A binder for this HTH luxR-type domain-containing protein from Enterobacterales faced a surface of mixed chemistry. The largely helical site placed hydrophobic side chains, which favor burial, among charged ones, which give up water reluctantly unless offered a polar partner.

The target sequence was: MTRVLIDDENTFYRDGLWHFIKQHFALNALGPVELLESSEDNLNSSDIIVKVFQNGAASVCHYELLHRKSNSLLIGVCTGEWKTSLARLPDCLKGVLFIKRNESLKSLSKKIILAWKNSFAGNEKVRHCHECQALYFSPQEEKVVRYICSGFSVARIAWILSLNIKTISSHKRSVMHKFNLNSDAELLALMKSYEDRLTYSSGRKRFFYMSPSARELNIRHRIVERLIHTVAI

The starting design, a 74-residue minibinder with two helices, was: KTLAEAVERLYQMMQLVARVFSNKLNEIKEMLKKDGSPESQAKARSMLRKVAKIKKLVAEDLKEWIENIAERFA

Predicted starting complex, target first:
């Protein structure tokens, strides 16, 4: 019995992928398959694990995946453009097969069969966080990112922090390059999902992250504008 | 922890507010040291009135923010 877990909020894609896997295993005489509900215990007992990866998430620590079965196949569904800079994956993602949501069934079939057979053919590496390749914000980058996620422009951040605008731009550029991000919206999404994992000292699970309320953000921006008017007097 | 983060953001804003108003008042002081003319004094009084008005509005905004924190984390 091959146990499959598909952790994807897009129920239409999840159901379609499940049907594809079930049909594919039957057609190739790979044995019976069972779909498990998404949970930590089921994750650790699964033979095939499918998870969704937003832009930037492939560089983040996914410590819950360290405890998956050593011969399990991890499939990552990319929701953005495919990134070619995946050579330095965190140890928790070692052996991951990345696929696109729009990938053809023919291509998907070939990739999954090959990856599944290779999962059983080789010795699985012990996965651990020692000297992990996961990426983190520096303290300077974290400060800048938090202001960006609060809706402040680079110019406003430089003014607030009394720093050169080129310095703020450099930190932002470093973050965008490091995590392969193309917009502030992608950075905000990454922060909402993985804030506790993006600072090395945090370690907290993302389920308890709470962003500032819309009301707090409105008040903060109003105060900043009044301060700018004060400077202009 | 989440409350602590909200209080920290408020604290950082209050420090920025204090710095901006202090710097503006120092600017007015330096202007008057360089030129004590009646025209300079009138300008300084006009600037002080504008600063006082904005300071009152900022104080109201900070109060609203404190109340929002208290309501959210009750």
């Amino acid at each position: 019995m091959t146990r499959v877990l598909i952790d994807d909020e897009n129920t239409f894609y999840r159901d379609g992928l499940w049907h594809f896997i079930k049909q594919h295993f039957a057609l190739n005489a790979l044995g019976p398959v069972e779909l498990l509900e998404s949970s930590e215990d089921n994750l650790n007992s699964s033979d095939i694990i499918v998870k969704v990866f937003q832009n930037g998430a492939a560089s983040v620590c996914h410590y819950e995946l360290l405890h998956r079965k050593s011969n399990s196949l991890l499939i990552g569904v990319c929701t953005g453009e495919w990134k070619t800079s995946l050579a330095r994956l965190p140890d928790c993602l070692k052996g991951v097969l990345f696929i696109k949501r729009n990938e053809s069934l023919k291509s998907l079939s070939k990739k999954i069969i090959l990856a599944w057979k290779n999962s059983f053919a080789g010795n699985e590496k012990v996965r651990h966080c020692h000297e992990c390749q996961a990426l983190y914000f520096s303290p300077q980058e974290e400060k800048v990112v938090r202001y960006i996620c609060s809706g402040f422009s680079v110019a406003r951040i430089a003014w607030i922090l009394s720093l050169n605008i080129k310095t703020i731009s450099s930190h932002k550029r470093s973050v965008m390059h490091k995590f392969n991000l193309n917009s502030d919206a992608e950075l905000l999404a990454l922060m909402k999902s993985y804030e506790d994992r993006l600072t090395y000292s945090s370690g907290r699970k993302r389920f308890f992250y709470m962003s500032p309320s819309a009301r707090e953000l409105n008040i903060r921006h109003r105060i900043v504008e009044r301060l700018i008017h004060t400077v202009a007097i | 922890k989440t409350l602590a983060e909200a209080v920290e953001r408020l604290y950082q804003m209050m420090q920025l507010v204090a710095r901006v108003f202090s710097n503006k008042l120092n600017e007015i002081k330096e202007m008057l040291k360089k030129d004590g003319s009646p025209e300079s004094q009138a300008k300084a009084r006009s600037m002080l009135r504008k600063v006082a008005k904005i300071k009152k509005l900022v104080a109201e905004d900070l109060k609203e923010w404190i109340e929002n924190i208290a309501e959210r984390f009750a």

Nothing was measured experimentally; all structures and effects on binding were a model's predictions. Each variant was made from the baseline, the best design up to that point, and compared with it.

## Variant 1: R9D

The binder's R9, in the first helix, lay against target P212 and paired with E216, but sat near the like charge of R220. Replacing it with aspartate was predicted to improve binding, and R9D entered the baseline. D9 formed salt bridges with target R146 and R220, while binder R19 gained a hydrogen bond to the target backbone at W159. Pairing with the arginines probably outweighed the new repulsion from E216.

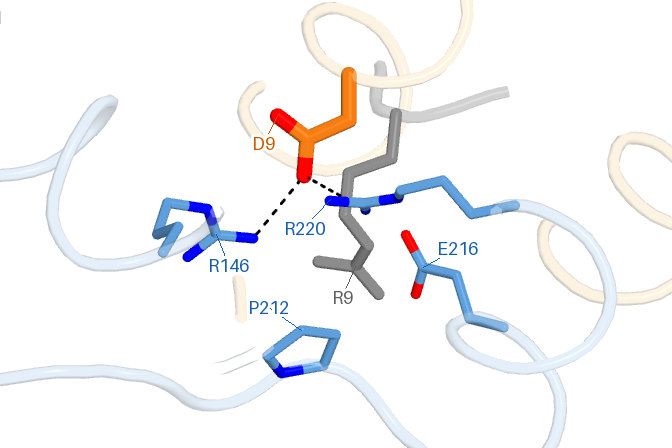
R9D with target R146, P212, E216 and R220; in the close-ups, old side chains are gray, new ones orange and target residues blue. These views use one predicted model apiece and draw its polar contacts as dashes; the description keeps to bonds found in a majority of the models.

## Variant 2: D9E and F21V

Binder D9 bridged target R146 and R220, and F21 rested on L227 and T230. With glutamate and valine in their places, the variant ranked lower. E9 kept R220 but lost R146, and V21 made no lasting contact. Either the longer acid or the smaller hydrophobic group could have been responsible.

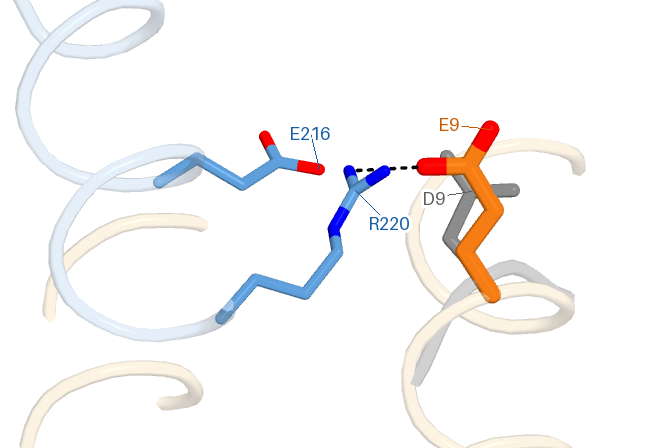
D9E near target E216 and R220, with the old binder superimposed on the new pose.

## Variant 3: R19Y, E27S and V58A

Binder R19 hydrogen-bonded to the backbone of target W159 and touched S162, E27 grazed I233, and V58 lay against R226. Predicted binding was much weaker after the three replacements. Y19 and S27 had no stable partners, and A58 only brushed R226. Losing the backbone bond and trimming the packing were both plausible costs.

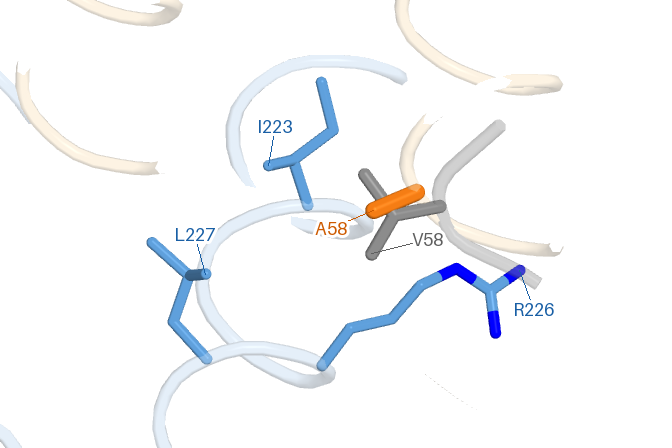
V58A beside target I223, R226 and L227.

## Variant 4: L57G and N68M

In the second helix, binder L57 leaned on target R226 and N68 on R215. The variant with glycine and methionine came out far behind in the prediction. M68 spread across R215, E216 and I219, but G57 scarcely reached R226, and binder D9 lost target R146. Glycine removes packing and tends to destabilize helices, a possible explanation that was not tested alone.

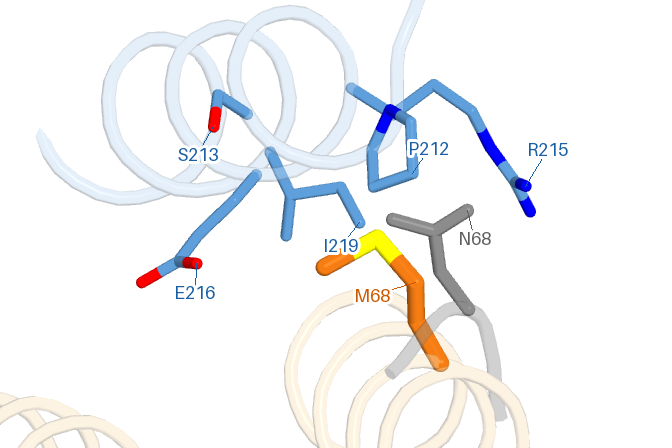
N68M among target P212, S213, R215, E216 and I219.

## Variant 5: D9K, V20S and K24E

Binder D9 paired with target R146 and R220, V20 nestled against W159, L227 and T230, and K24 lay along T230, V231 and I233, hydrogen-bonding to the backbone of the last two. These replacements were predicted to impair binding severely, and no reliable pose emerged. Lysine would have faced arginines, serine a largely hydrophobic patch, and glutamate backbone carbonyls to which it could not donate hydrogen bonds.

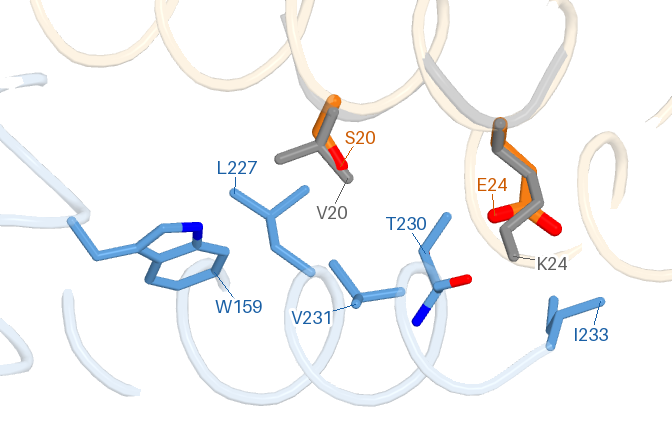
K24E and V20S overlaid on the earlier design's pose, near target W159, L227, T230, V231 and I233.

## Variant 6: Q12E, V17L and K50H

Binder Q12 only skimmed target K143 and L161, while V17 touched L227 and K50 touched I233. The variant was a better predicted binder, and all three replacements were carried forward. E12 formed a salt bridge with K143, hydrogen-bonded to Y147 and settled against L161; L17 and H50 kept their predecessors' partners. Binder R19 also reached the backbone of target I160. The new acid offered the clearest chemical explanation, though its contribution was not isolated.

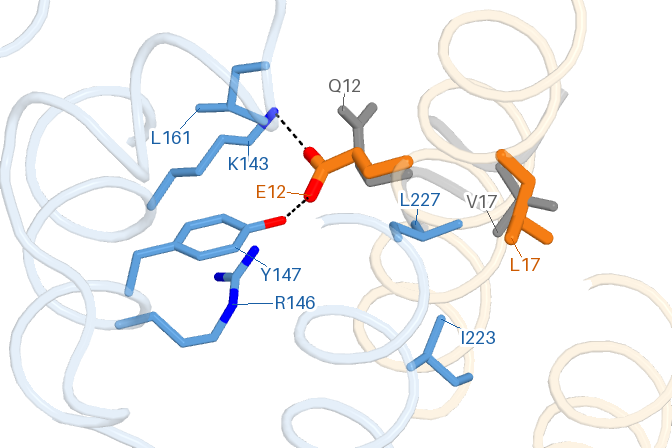
Q12E and V17L with target K143, R146, Y147, L161, I223 and L227.

## Variant 7: E12R and L16F

Binder E12 engaged target K143, Y147 and L161, and L16 fitted against W159, I160 and L227. Substituting arginine and phenylalanine made a far poorer predicted binder, which the model could not place with confidence. Arginine may have been repelled by K143, and the rigid aromatic ring may have crowded the space that leucine had filled.

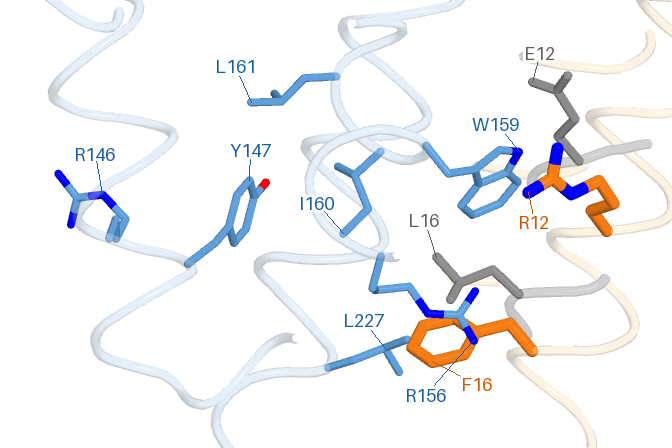
E12R and L16F near target R146, Y147, W159, I160, L161 and L227.

## Variant 8: D9L, V58A and E64S

Binder D9 paired with target R146 and R220, V58 touched R226, and E64 paired with R215 and R222 while resting on I219. The variant ranked far lower, and its position on the target was uncertain. Removing acids from both helices probably left target arginines without compensating charge, although the smaller A58 could also have contributed.

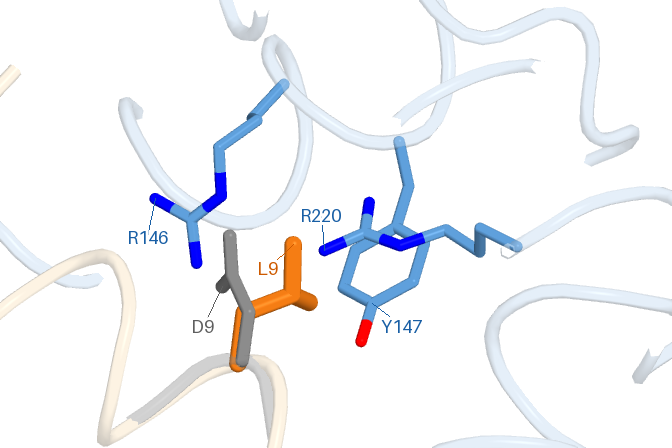
D9L overlaid on the earlier design's pose, near target R146, Y147 and R220.

## Variant 9: E64Q

Here the binder's E64, partner of target R215, R222 and I219, was exchanged for an amide of similar size. Predicted binding was much weaker. Q64 made just a hydrogen bond to R222, and on the other helix binder E8 and D9 lost their salt bridges to target K143 and R146, respectively. Since shape had hardly changed, the negative charge appeared to be what mattered.

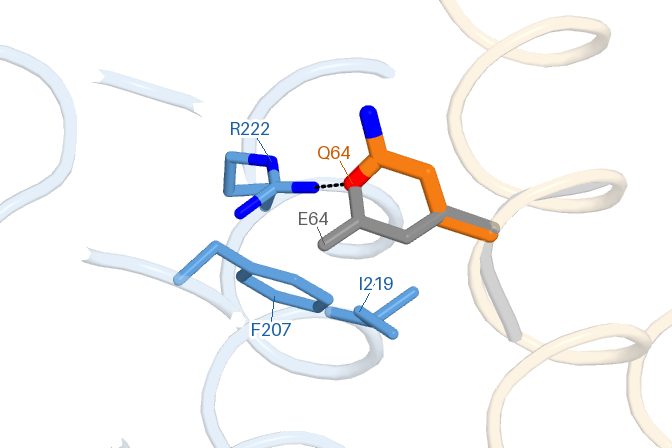
E64Q near target F207, I219 and R222, with the old binder superimposed on the new pose.

## Variant 10: D9E, R19T and N68V

Binder D9 bridged target R146 and R220, R19 bonded to the backbone of W159 and I160, and N68 touched R215 and hydrogen-bonded to E216. The replacements together were predicted to impair binding greatly, leaving no dependable pose. Threonine probably lacked arginine's reach, and valine could not offer a side-chain hydrogen bond. Both are also β-branched and relatively poor helix formers. The share due to E9 remained unknown.

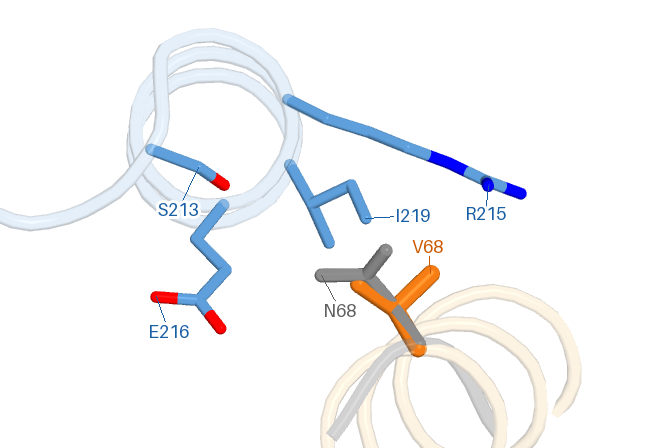
N68V overlaid on the earlier design's pose, near target S213, R215, E216 and I219.

## Variant 11: E12K and H50K

Binder E12 met target K143, Y147 and L161, and H50 lay against I233. With lysine at both positions, the variant came out far behind in the prediction. K50 still touched I233, as it had in earlier baselines, but K12 found no steady partner, and binder E8 and D9 lost target K143 and R146. Charge reversal at position 12 was the likelier cause.

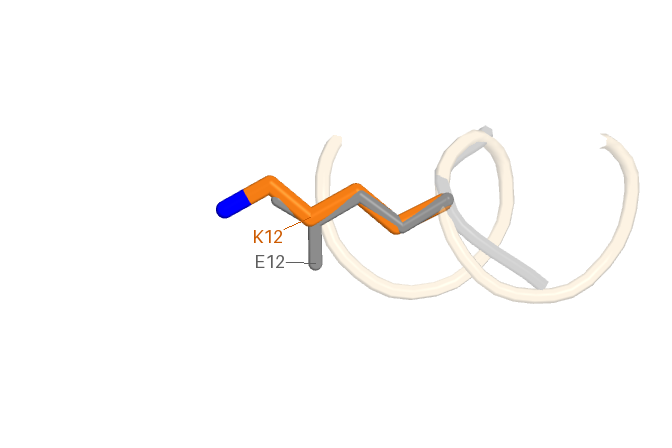
E12K with the old binder superimposed on the new pose and no target residue close enough to be drawn.

## Variant 12: E64R

The binder's E64, paired with target R215 and R222 above I219, was changed to arginine. The variant ranked far lower. R64 lost those interactions and brought positive charge close to R222. Together with E64Q, this suggested that the position needed an acid, and that hydrogen bonding alone was no substitute.

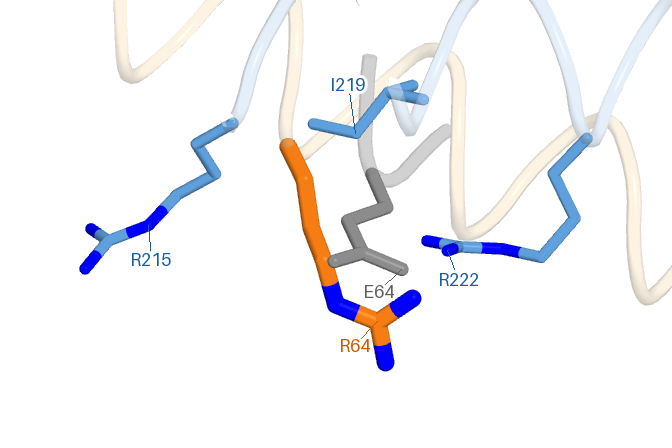
E64R beside target R215, I219 and R222.

## Variant 13: L57Q

Binder L57, which rested on target R226, became glutamine. Predicted binding was essentially unchanged, and the baseline kept leucine. Q57 preserved the packing and added a hydrogen bond to R226. That bond may merely have repaid the cost of removing water from the amide.

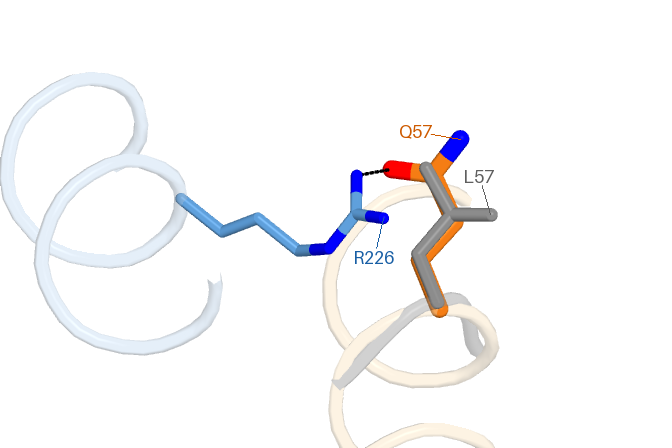
L57Q beside target R226.

## Variant 14: I69M

Binder I69, in only glancing contact with target E216, was replaced by methionine. The variant ranked about level with the baseline and was not retained. M69 had no persistent contact with the target, consistent with a position that contributed little to recognition.

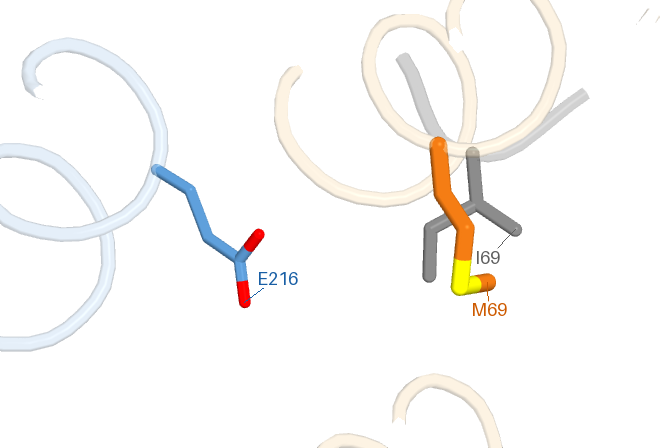
I69M near target E216.

## Variant 15: K1S and E8D

The binder's N-terminal K1 had no regular target partner, while E8 paired with target K143. Serine and aspartate together were predicted to improve binding, and both joined the baseline. S1 made a main-chain hydrogen bond to the backbone of target S211, and D8 kept the K143 salt bridge. Binder N68 and R72 also gained packing against target E216 and S213, respectively. A better-seated terminus, less positive charge or the shorter acid could each have helped.

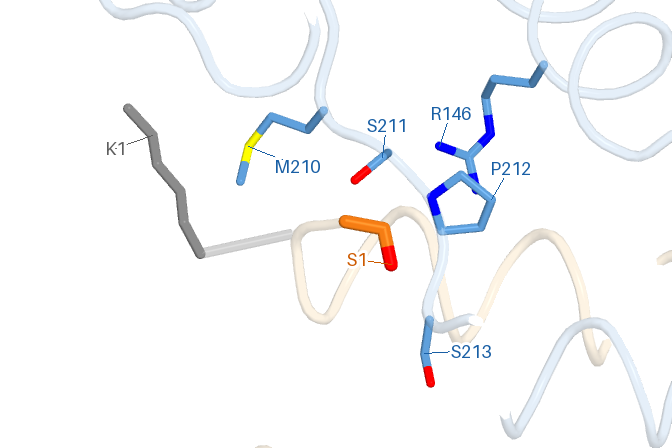
K1S near target R146, M210, S211, P212 and S213, with the old binder superimposed on the new pose.

## Variant 16: K24H and I54R

Binder K24 lay along target T230, V231 and I233, bonding to the backbone of the last two, and I54 sat against R226, H229 and T230. Histidine and arginine made this a much poorer predicted binder. H24 merely brushed T230, and R54 traded packing for a hydrogen bond to the H229 backbone. Binder S1 and D8 also lost their distant partners, suggesting that loosening this end had shifted the whole interface.

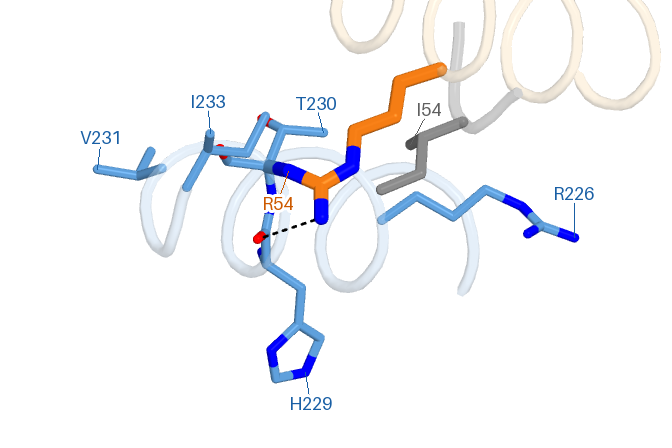
I54R among target R226, H229, T230, V231 and I233.

## What the predictions favored

Variant 15 was the best design overall and ranked far above the start, with a confidently predicted interface. It carried K1S, E8D, R9D, Q12E, V17L and K50H.

Its sequence was: STLAEAVDDLYEMMQLLARVFSNKLNEIKEMLKKDGSPESQAKARSMLRHVAKIKKLVAEDLKEWIENIAERFA

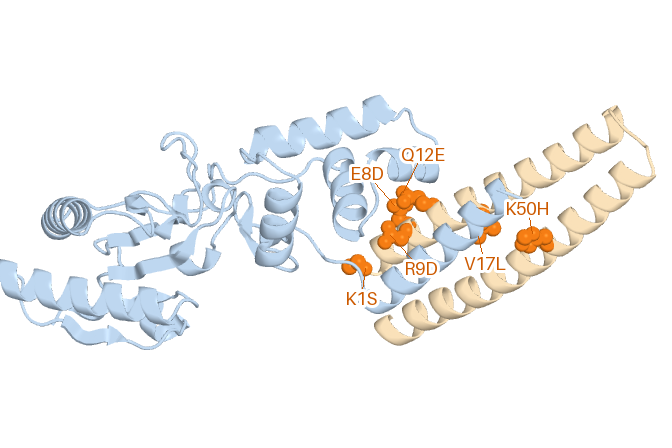
The final complex, with the target pale blue, the binder pale orange and side chains that differ from the start as orange spheres.

The predictions favored acids facing the target's basic residues: binder D8 and E12 at K143, D9 at R146 and R220, and D61 and E64 at R222, with D61 also reaching R226. Single replacements supported this at positions 9 and 64.

Hydrophobic binder residues L16, L17, V20 and F21 clustered around target L227, M13 and W65 covered I223, and I54 and V58 lay against R226. At the edges, the long hydrogen-bond donors R19 and K24 reached the target backbone. Evidence for these residues came from combined replacements or contacts alone. Position 57 tolerated glutamine, and position 69 methionine.

The changes to avoid, according to the predictions, were positive charge at binder positions 9, 12 and 64, loss of the acid at 64 and, less certainly, shrinking the packing residues or shortening the backbone-binding side chains.